# Design review: a minibinder for a Sphingomonadaceae excisionase family protein

The target is an excisionase family DNA binding protein from Sphingomonadaceae.

Target sequence: MLKQKEHHMTPMTVSIAETIRATSLSQATIYRMIGRGEIETVKVGGRRLVKMASLRQLIGDGAEAQ

Starting minibinder sequence: SILKKIMSKVKIFKLMFEYGDDPEDQKGYLKELGEDMKKEGFSKEAQVLTIKTSIALAESQPESKKKRRVLRLARELLKEVQ

Folding the sequences together gives this model.
């Protein structure tokens, strides 16, 4: 396990639950955005994680979801 | 217009089923679905239809632990609405 090397907050990926908390968007909105490709995800060890880069780009670009 | 809202929720349920592999996400989504339908003014019949259609979609999927969990949560939501 490399848990020691993940010292600060998850810089590359976050869970869907963490994405909801960080953005204040609803789960329905998050799934809609994933389906449209507006939020990119990867599957790691059976868990689907949101790519932080795509989330930052979405939030910084003034996402269509309101 | 209510039919469009029902179809929109069923579509998002399908996306949650496809992409929501974490049990916490599945539980959170179904709780949110129930709350949202009430907030958006869905009649009891519209809520039931939304949930039953979603259940039918999940039942059509291959057997899996995810399918069983999602069906259990959705059926619990159906009982709460009825």
């Amino acid at each position: 396990m490399l848990k020691q090397k993940e010292h600060h907050m998850t810089p590359m990926t976050v869970s869907i639950a963490e994405t909801i908390r960080a953005t204040s968007l609803s789960q329905a909105t998050i799934y809609r955005m994933i389906g449209r490709g507006e939020i990119e995800t990867v599957k790691v060890g059976g868990r689907r994680l949101v790519k932080m880069a795509s989330l930052r780009q979405l939030i910084g670009d003034g996402a269509e979801a309101q | 217009s209510i039919l469009k809202k029902i179809m929109s929720k069923v579509k998002i349920f399908k996306l949650m089923f496809e992409y929501g592999d974490d049990p916490e996400d599945q539980k959170g989504y179904l709780k949110e679905l129930g709350e949202d339908m009430k907030k958006e003014g869905f009649s009891k019949e519209a809520q039931v239809l939304t949930i039953k259609t979603s259940i039918a979609l999940a039942e059509s999927q291959p057997e899996s632990k995810k399918k069983r969990r999602v069906l259990r949560l959705a059926r619990e939501l159906l009982k709460e609405v009825q």

All structures and effects on binding described here are computed predictions, and none has been measured.

## The binder's loop and its flanking helices

The first candidate makes two substitutions in binder helix 2, D25→Q and E32→D, and ranks lower than the starting design. One removes a negative charge and the other shortens an acidic side chain. Neither design can be placed reliably on the target, so contacts cannot explain the difference. The starting design remains the running best.

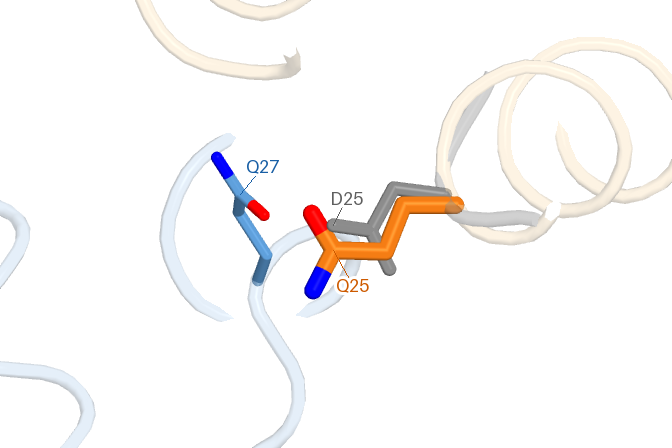
Binder D25→Q near target Q27, with the old binder laid onto the new pose; in close-ups the old side chain is gray, the new one orange and target residues blue. Here and below, any dashes link polar atoms that lie close in one sampled model; the discussion ignores those that don't recur across predictions.

Pairing D22→A in the binder's loop with D25→R in helix 2 is predicted to impair binding. Two acids give way to a methyl group and a positive charge, but the binder's placement stays uncertain and the loss cannot be traced to an interaction. Neither substitution is kept.

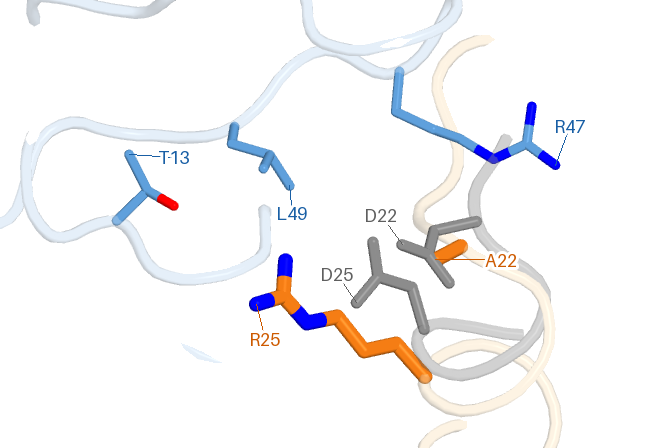
Binder D25→R and D22→A with target T13, R47 and L49, the old binder laid onto the new pose.

With L3→V, near the beginning of binder helix 1, predicted binding is essentially unchanged. The side chain becomes smaller and stays hydrophobic, and there is still no dependable picture of the complex. L3 is retained.

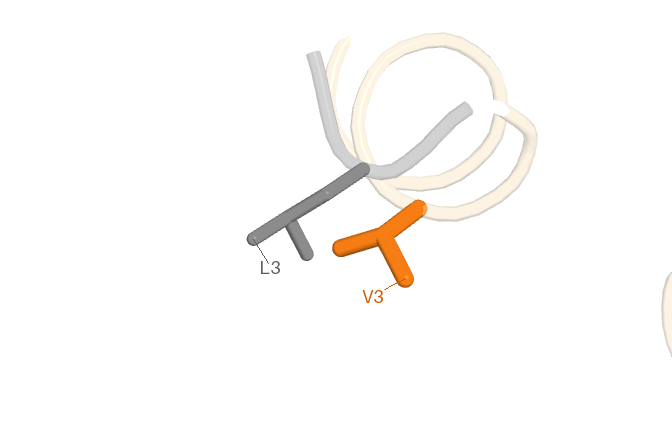
Binder L3→V, with no target residue close enough to be drawn.

G20→Y in the binder's loop ranks lower. A large aromatic residue replaces the most flexible one, which could crowd or strain the loop, although no trustworthy contacts are available to support that reading. The substitution is dropped.

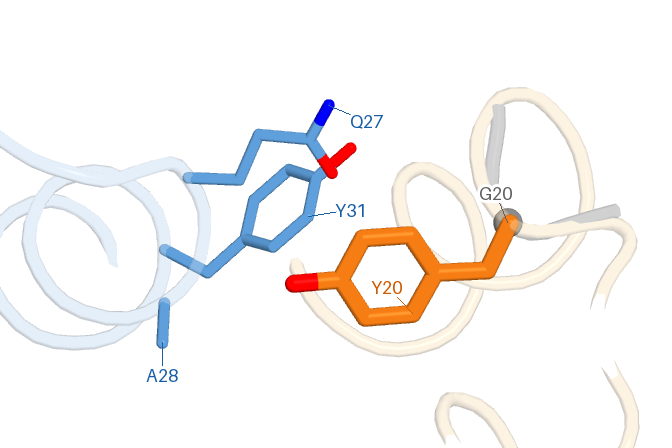
Binder G20→Y with target Q27, A28 and Y31, the old binder laid onto the new pose.

A candidate carrying G20→L and D25→N is expected to be a weaker binder than the start. It adds hydrophobic bulk to the loop and neutralizes an acid in helix 2. Its position on the target is unresolved, and the two effects cannot be separated. The starting design is still the running best.

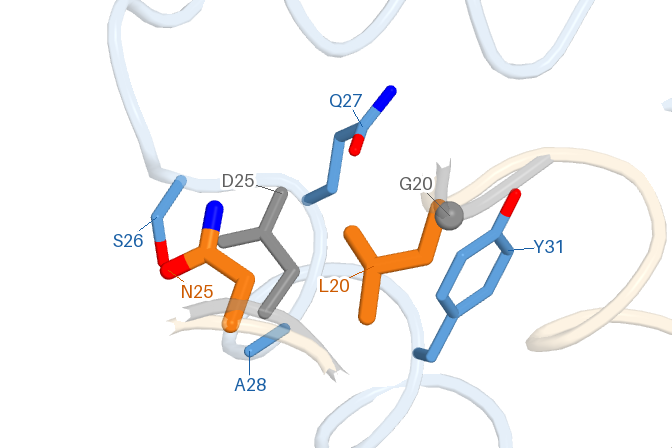
Binder D25→N and G20→L with target S26, Q27, A28 and Y31, the old binder laid onto the new pose.

Combining I12→D in binder helix 1 with D21→E in the loop is predicted to improve binding greatly. The binder now takes up a well-defined position. Its D12 forms a salt bridge with target R32, while its E21 lies against target K43, R47 and R48 and forms a salt bridge with R48.

A plausible reading is that acids at two separate basic sites fix the binder's orientation. Aspartate supplies a charge that isoleucine lacks, and glutamate reaches one methylene farther than the aspartate it replaces. The substitutions arrive together, so neither takes sole credit. Both are carried forward in the new running best.

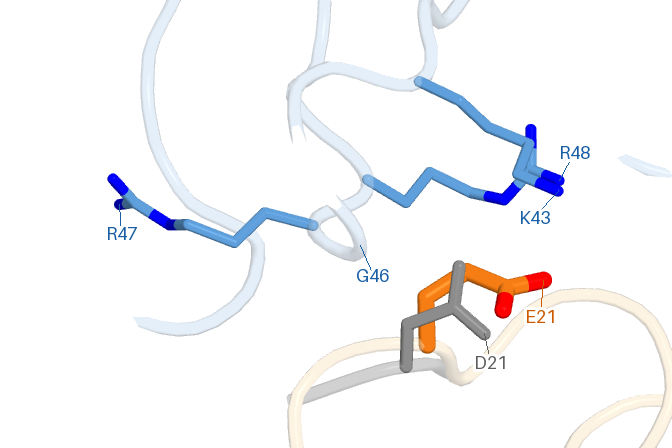
Binder D21→E with target K43, G46, R47 and R48.

## The loop beside target Y31, K43, R47 and R48

Predicted binding is sharply reduced by E21→Q together with D25→E. In the running best, binder E21 pairs with target R48, and binder D25 rests against target I16 and makes a backbone hydrogen bond to target Q27. The candidate no longer docks in a reliable way. Glutamine has the length of glutamate without its charge, so loss of the salt bridge is a likely contributor, but the longer acid at position 25 may also fit poorly. Both substitutions are discarded.

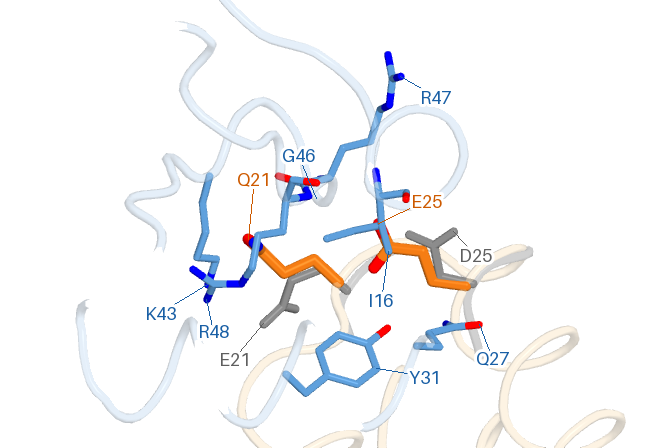
Binder E21→Q and D25→E laid onto the earlier pose, with target I16, Q27, K43, R47 and R48 among the residues drawn.

The candidate with D12→S and E21→Q ranks far lower than the running best. Neutral polar groups replace the binder acids that pair with target R32 and R48, and the modelled placement becomes uncertain. This suggests that hydrogen bonding ability alone cannot stand in for both charges, though it does not show which matters more. D12 and E21 stay.

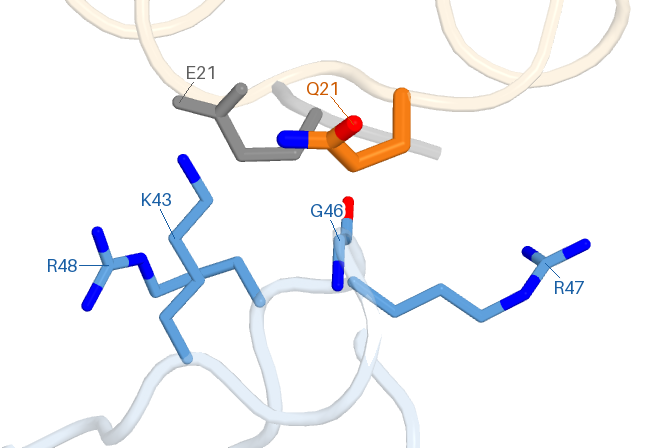
Binder E21→Q with target K43, G46, R47 and R48.

Y19→Q with E21→N is expected to give a much weaker binder. Binder Y19, at the end of helix 1, lies against target Y31, I34, G35 and R48 and makes a backbone hydrogen bond to R48. Glutamine lacks its broad aromatic face, while asparagine at position 21 is both shorter than glutamate and uncharged. Either loss could explain why the candidate has no clear position on the target, and neither substitution is adopted.

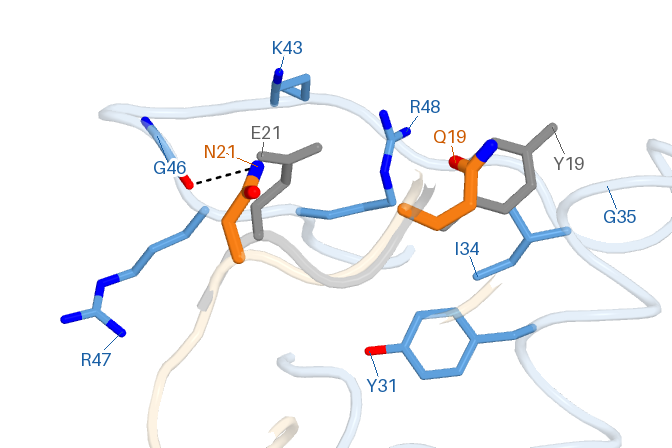
Binder Y19→Q and E21→N with target Y31, I34, G35, K43, G46, R47 and R48.

G20→A in the binder's loop is predicted to improve binding. Glycine only grazes target Y31, whereas alanine settles against it. The added methyl probably fills a small gap beside the tyrosine and may also stiffen the loop. The earlier tyrosine and leucine could have been too large here, but they were tried before the binder had a defined placement, and leucine came with another substitution. A20 joins the running best.

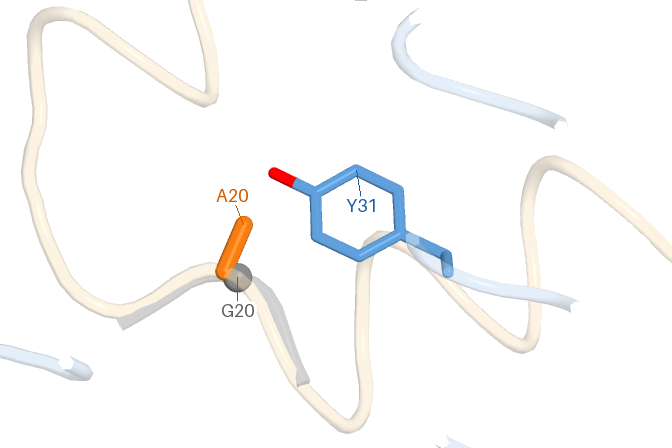
Binder G20→A beside target Y31.

A candidate with V10→I in helix 1 and D22→T in the loop ranks higher. Binder position 10 makes no consistent contact with the target as either residue. At position 22, aspartate only brushes target G46 and R47, while threonine sits against R47. Binder E21 also gains a salt bridge with target K43, and binder Y29 loses its packing against target Q27.

The contacts point to a better seated loop, although an effect of I10 within the binder cannot be excluded. The gain comes despite removing an acid beside an arginine, which suggests that a charge needs suitable geometry to be useful. Both substitutions are carried forward.

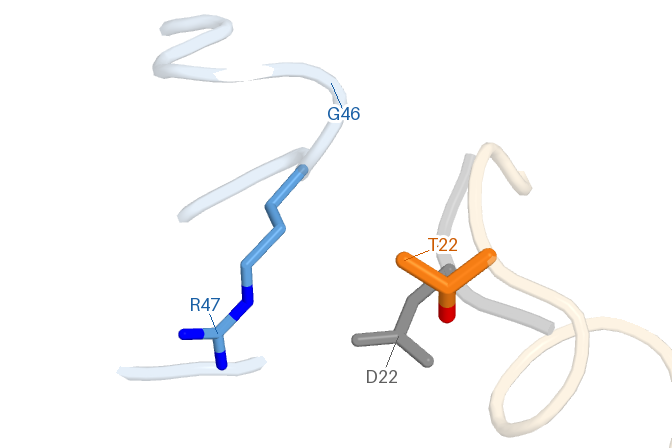
Binder D22→T with target G46 and R47.

## The surface around target Q27

With E18→S in binder helix 1 and E32→R in helix 2, predicted binding is greatly reduced. Position 18 has only a glancing contact with target R48 before and after. Binder E32 lies against target S26 and Q27 and accepts hydrogen bonds from the backbone of Q27 and A28, whereas arginine makes only a hydrogen bond to Q27. Elsewhere, binder E21 loses its salt bridge with target K43, and binder Y29 regains its packing against target Q27.

A carboxylate suits backbone NH groups exposed at the start of a helix, and arginine cannot accept their hydrogen bonds. Position 32 is therefore the likelier cause, though E18→S may contribute. The running best is unchanged.

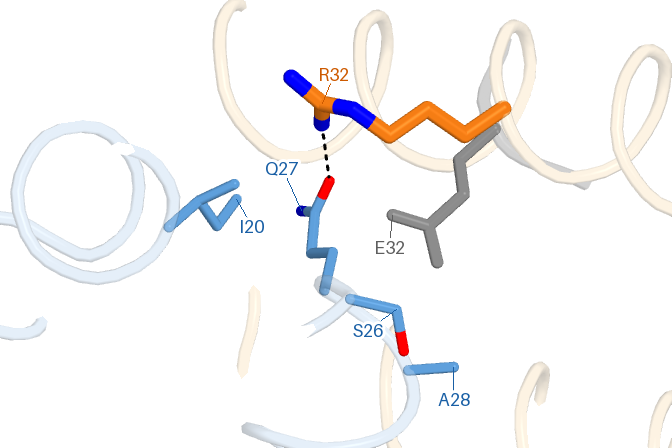
Binder E32→R with target I20, S26, Q27 and A28.

A20→D in the binder's loop ranks far lower. Alanine offers target Y31 a small nonpolar surface, and with aspartate the binder cannot be positioned with confidence. Pressing a carboxylate against the tyrosine probably strips away water without supplying a positive partner, and it also puts another negative charge beside binder E21. A20 is kept.

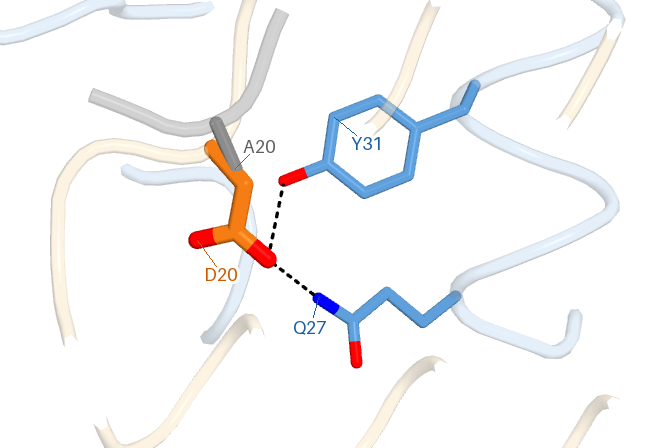
Binder A20→D with target Q27 and Y31.

D25→I in binder helix 2 is predicted to impair binding severely. The aspartate contacts target I16 and makes a backbone hydrogen bond to target Q27. Isoleucine might seem a natural partner for I16, yet the candidate has no dependable placement. Its branched, nonpolar side chain may fit poorly in this partly polar site, or the lost charge may matter. D25 remains in the running best.

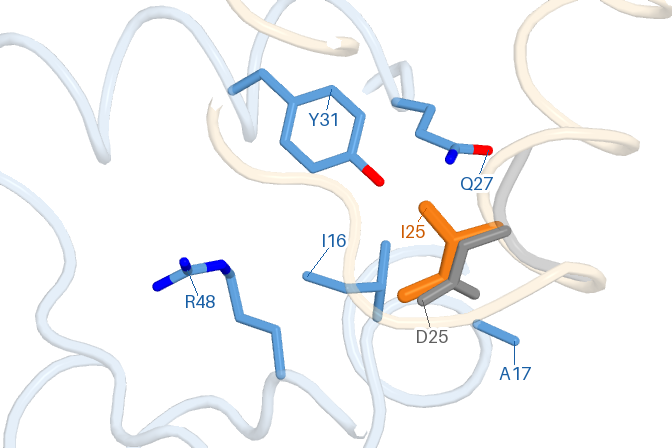
Binder D25→I laid onto the earlier pose, with target I16, A17, Q27, Y31 and R48.

The E32→K candidate is expected to be a weaker binder. Lysine makes no lasting contact with the target, giving up the glutamate's packing against target S26 and Q27 and its hydrogen bonds to the backbone of Q27 and A28. Binder Y29 again leans on target Q27, without making up the difference. As with arginine, the result fits a site that prefers a hydrogen bond acceptor, and E32 stays.

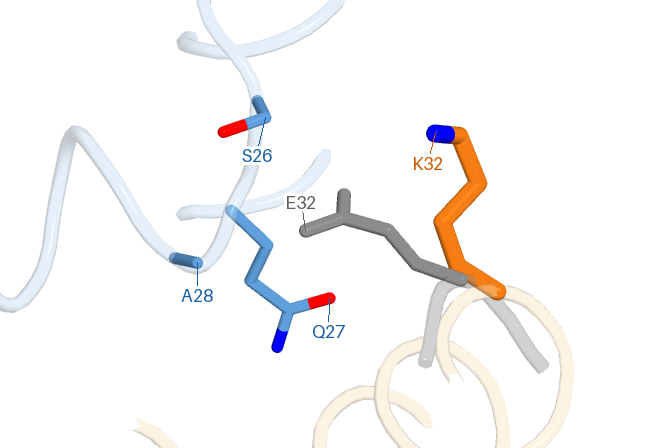
Binder E32→K with target S26, Q27 and A28.

## The contacts with target R32, K43 and R48

Predicted binding is greatly reduced by D12→G in binder helix 1. The aspartate sits against target A28 and forms a salt bridge with target R32, and without it the arrangement of the complex becomes uncertain. Glycine may also loosen the helix. Still, the designs with isoleucine or serine here lacked a reliable placement too, albeit alongside other differences, which is consistent with the acid serving as an anchor. D12 is retained.

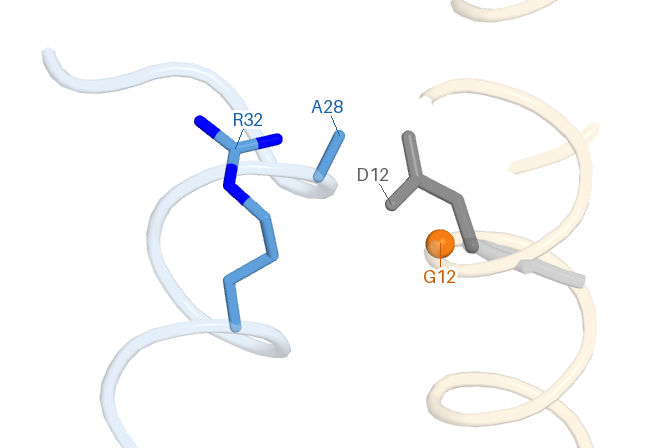
Binder D12→G with target A28 and R32.

L15→M, a turn farther along binder helix 1, ranks lower. Leucine contacts both Y31 and R32 of the target, while methionine keeps only Y31. Binder Y29 recovers its packing against target Q27 here as well. The branched leucine probably fills this space better than the slimmer, more flexible methionine, and the substitution is not kept.

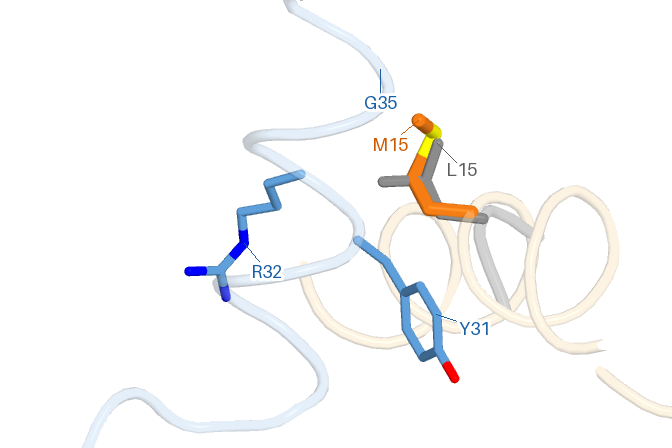
Binder L15→M with target Y31, R32 and G35.

E21→D in the binder's loop is predicted to impair binding. Aspartate preserves the salt bridges with target K43 and R48 but loses the glutamate's packing against K43 and R47. Because the charge is the same, the comparison suggests that the extra methylene helps by letting the side chain lie along these long basic residues. E21 stays.

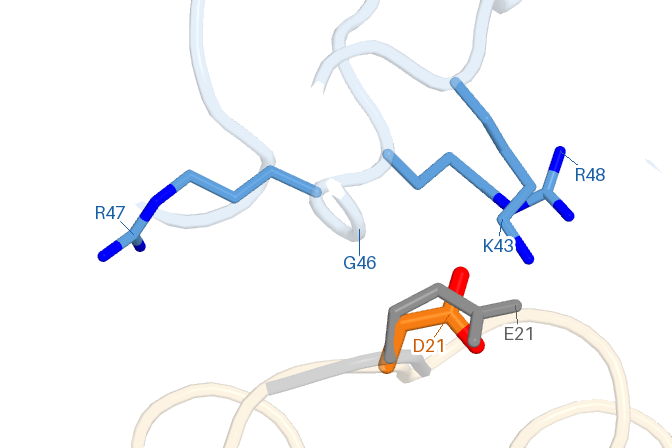
Binder E21→D with target K43, G46, R47 and R48.

## The whole interface

The best design overall carries V10→I, I12→D, G20→A, D21→E and D22→T. It ranks far higher than the start, and its interface is predicted with confidence.

Final minibinder sequence: SILKKIMSKIKDFKLMFEYAETPEDQKGYLKELGEDMKKEGFSKEAQVLTIKTSIALAESQPESKKKRRVLRLARELLKEVQ

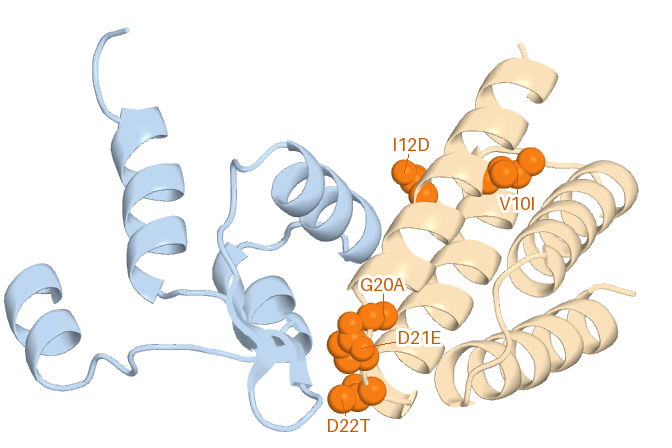
The final complex, with the target pale blue, the binder pale orange and the side chains that differ from the start as orange spheres.

The predictions favor a binder that presents acids to two basic sites: aspartate at binder position 12 for target R32, and glutamate at position 21 for target K43, R47 and R48, where length appears to count alongside charge. In helix 2 they favor glutamate at position 32, accepting hydrogen bonds from the backbone of target Q27 and A28, and aspartate at position 25 beside target I16 and Q27. Every candidate that replaces D25 ranks lower, although only isoleucine is tried alone.

Around target Y31, the favored surface is largely nonpolar and is formed by binder L15, M16, Y19, A20 and Y29. Single substitutions support leucine at 15 and alanine at 20. Y19 is changed only in a pair, and M16 and Y29 are never varied, so their case rests mainly on modelled contacts. Binder T22, against target R47, is favored in combination with I10.

The predictions argue against removing the acids at binder positions 12, 21 and 25, shortening E21, placing a positive charge at 32, or putting an acid, and perhaps a bulky residue, at 20. They favor negative charge where it meets a suitable partner, and closely fitting nonpolar side chains against target Y31.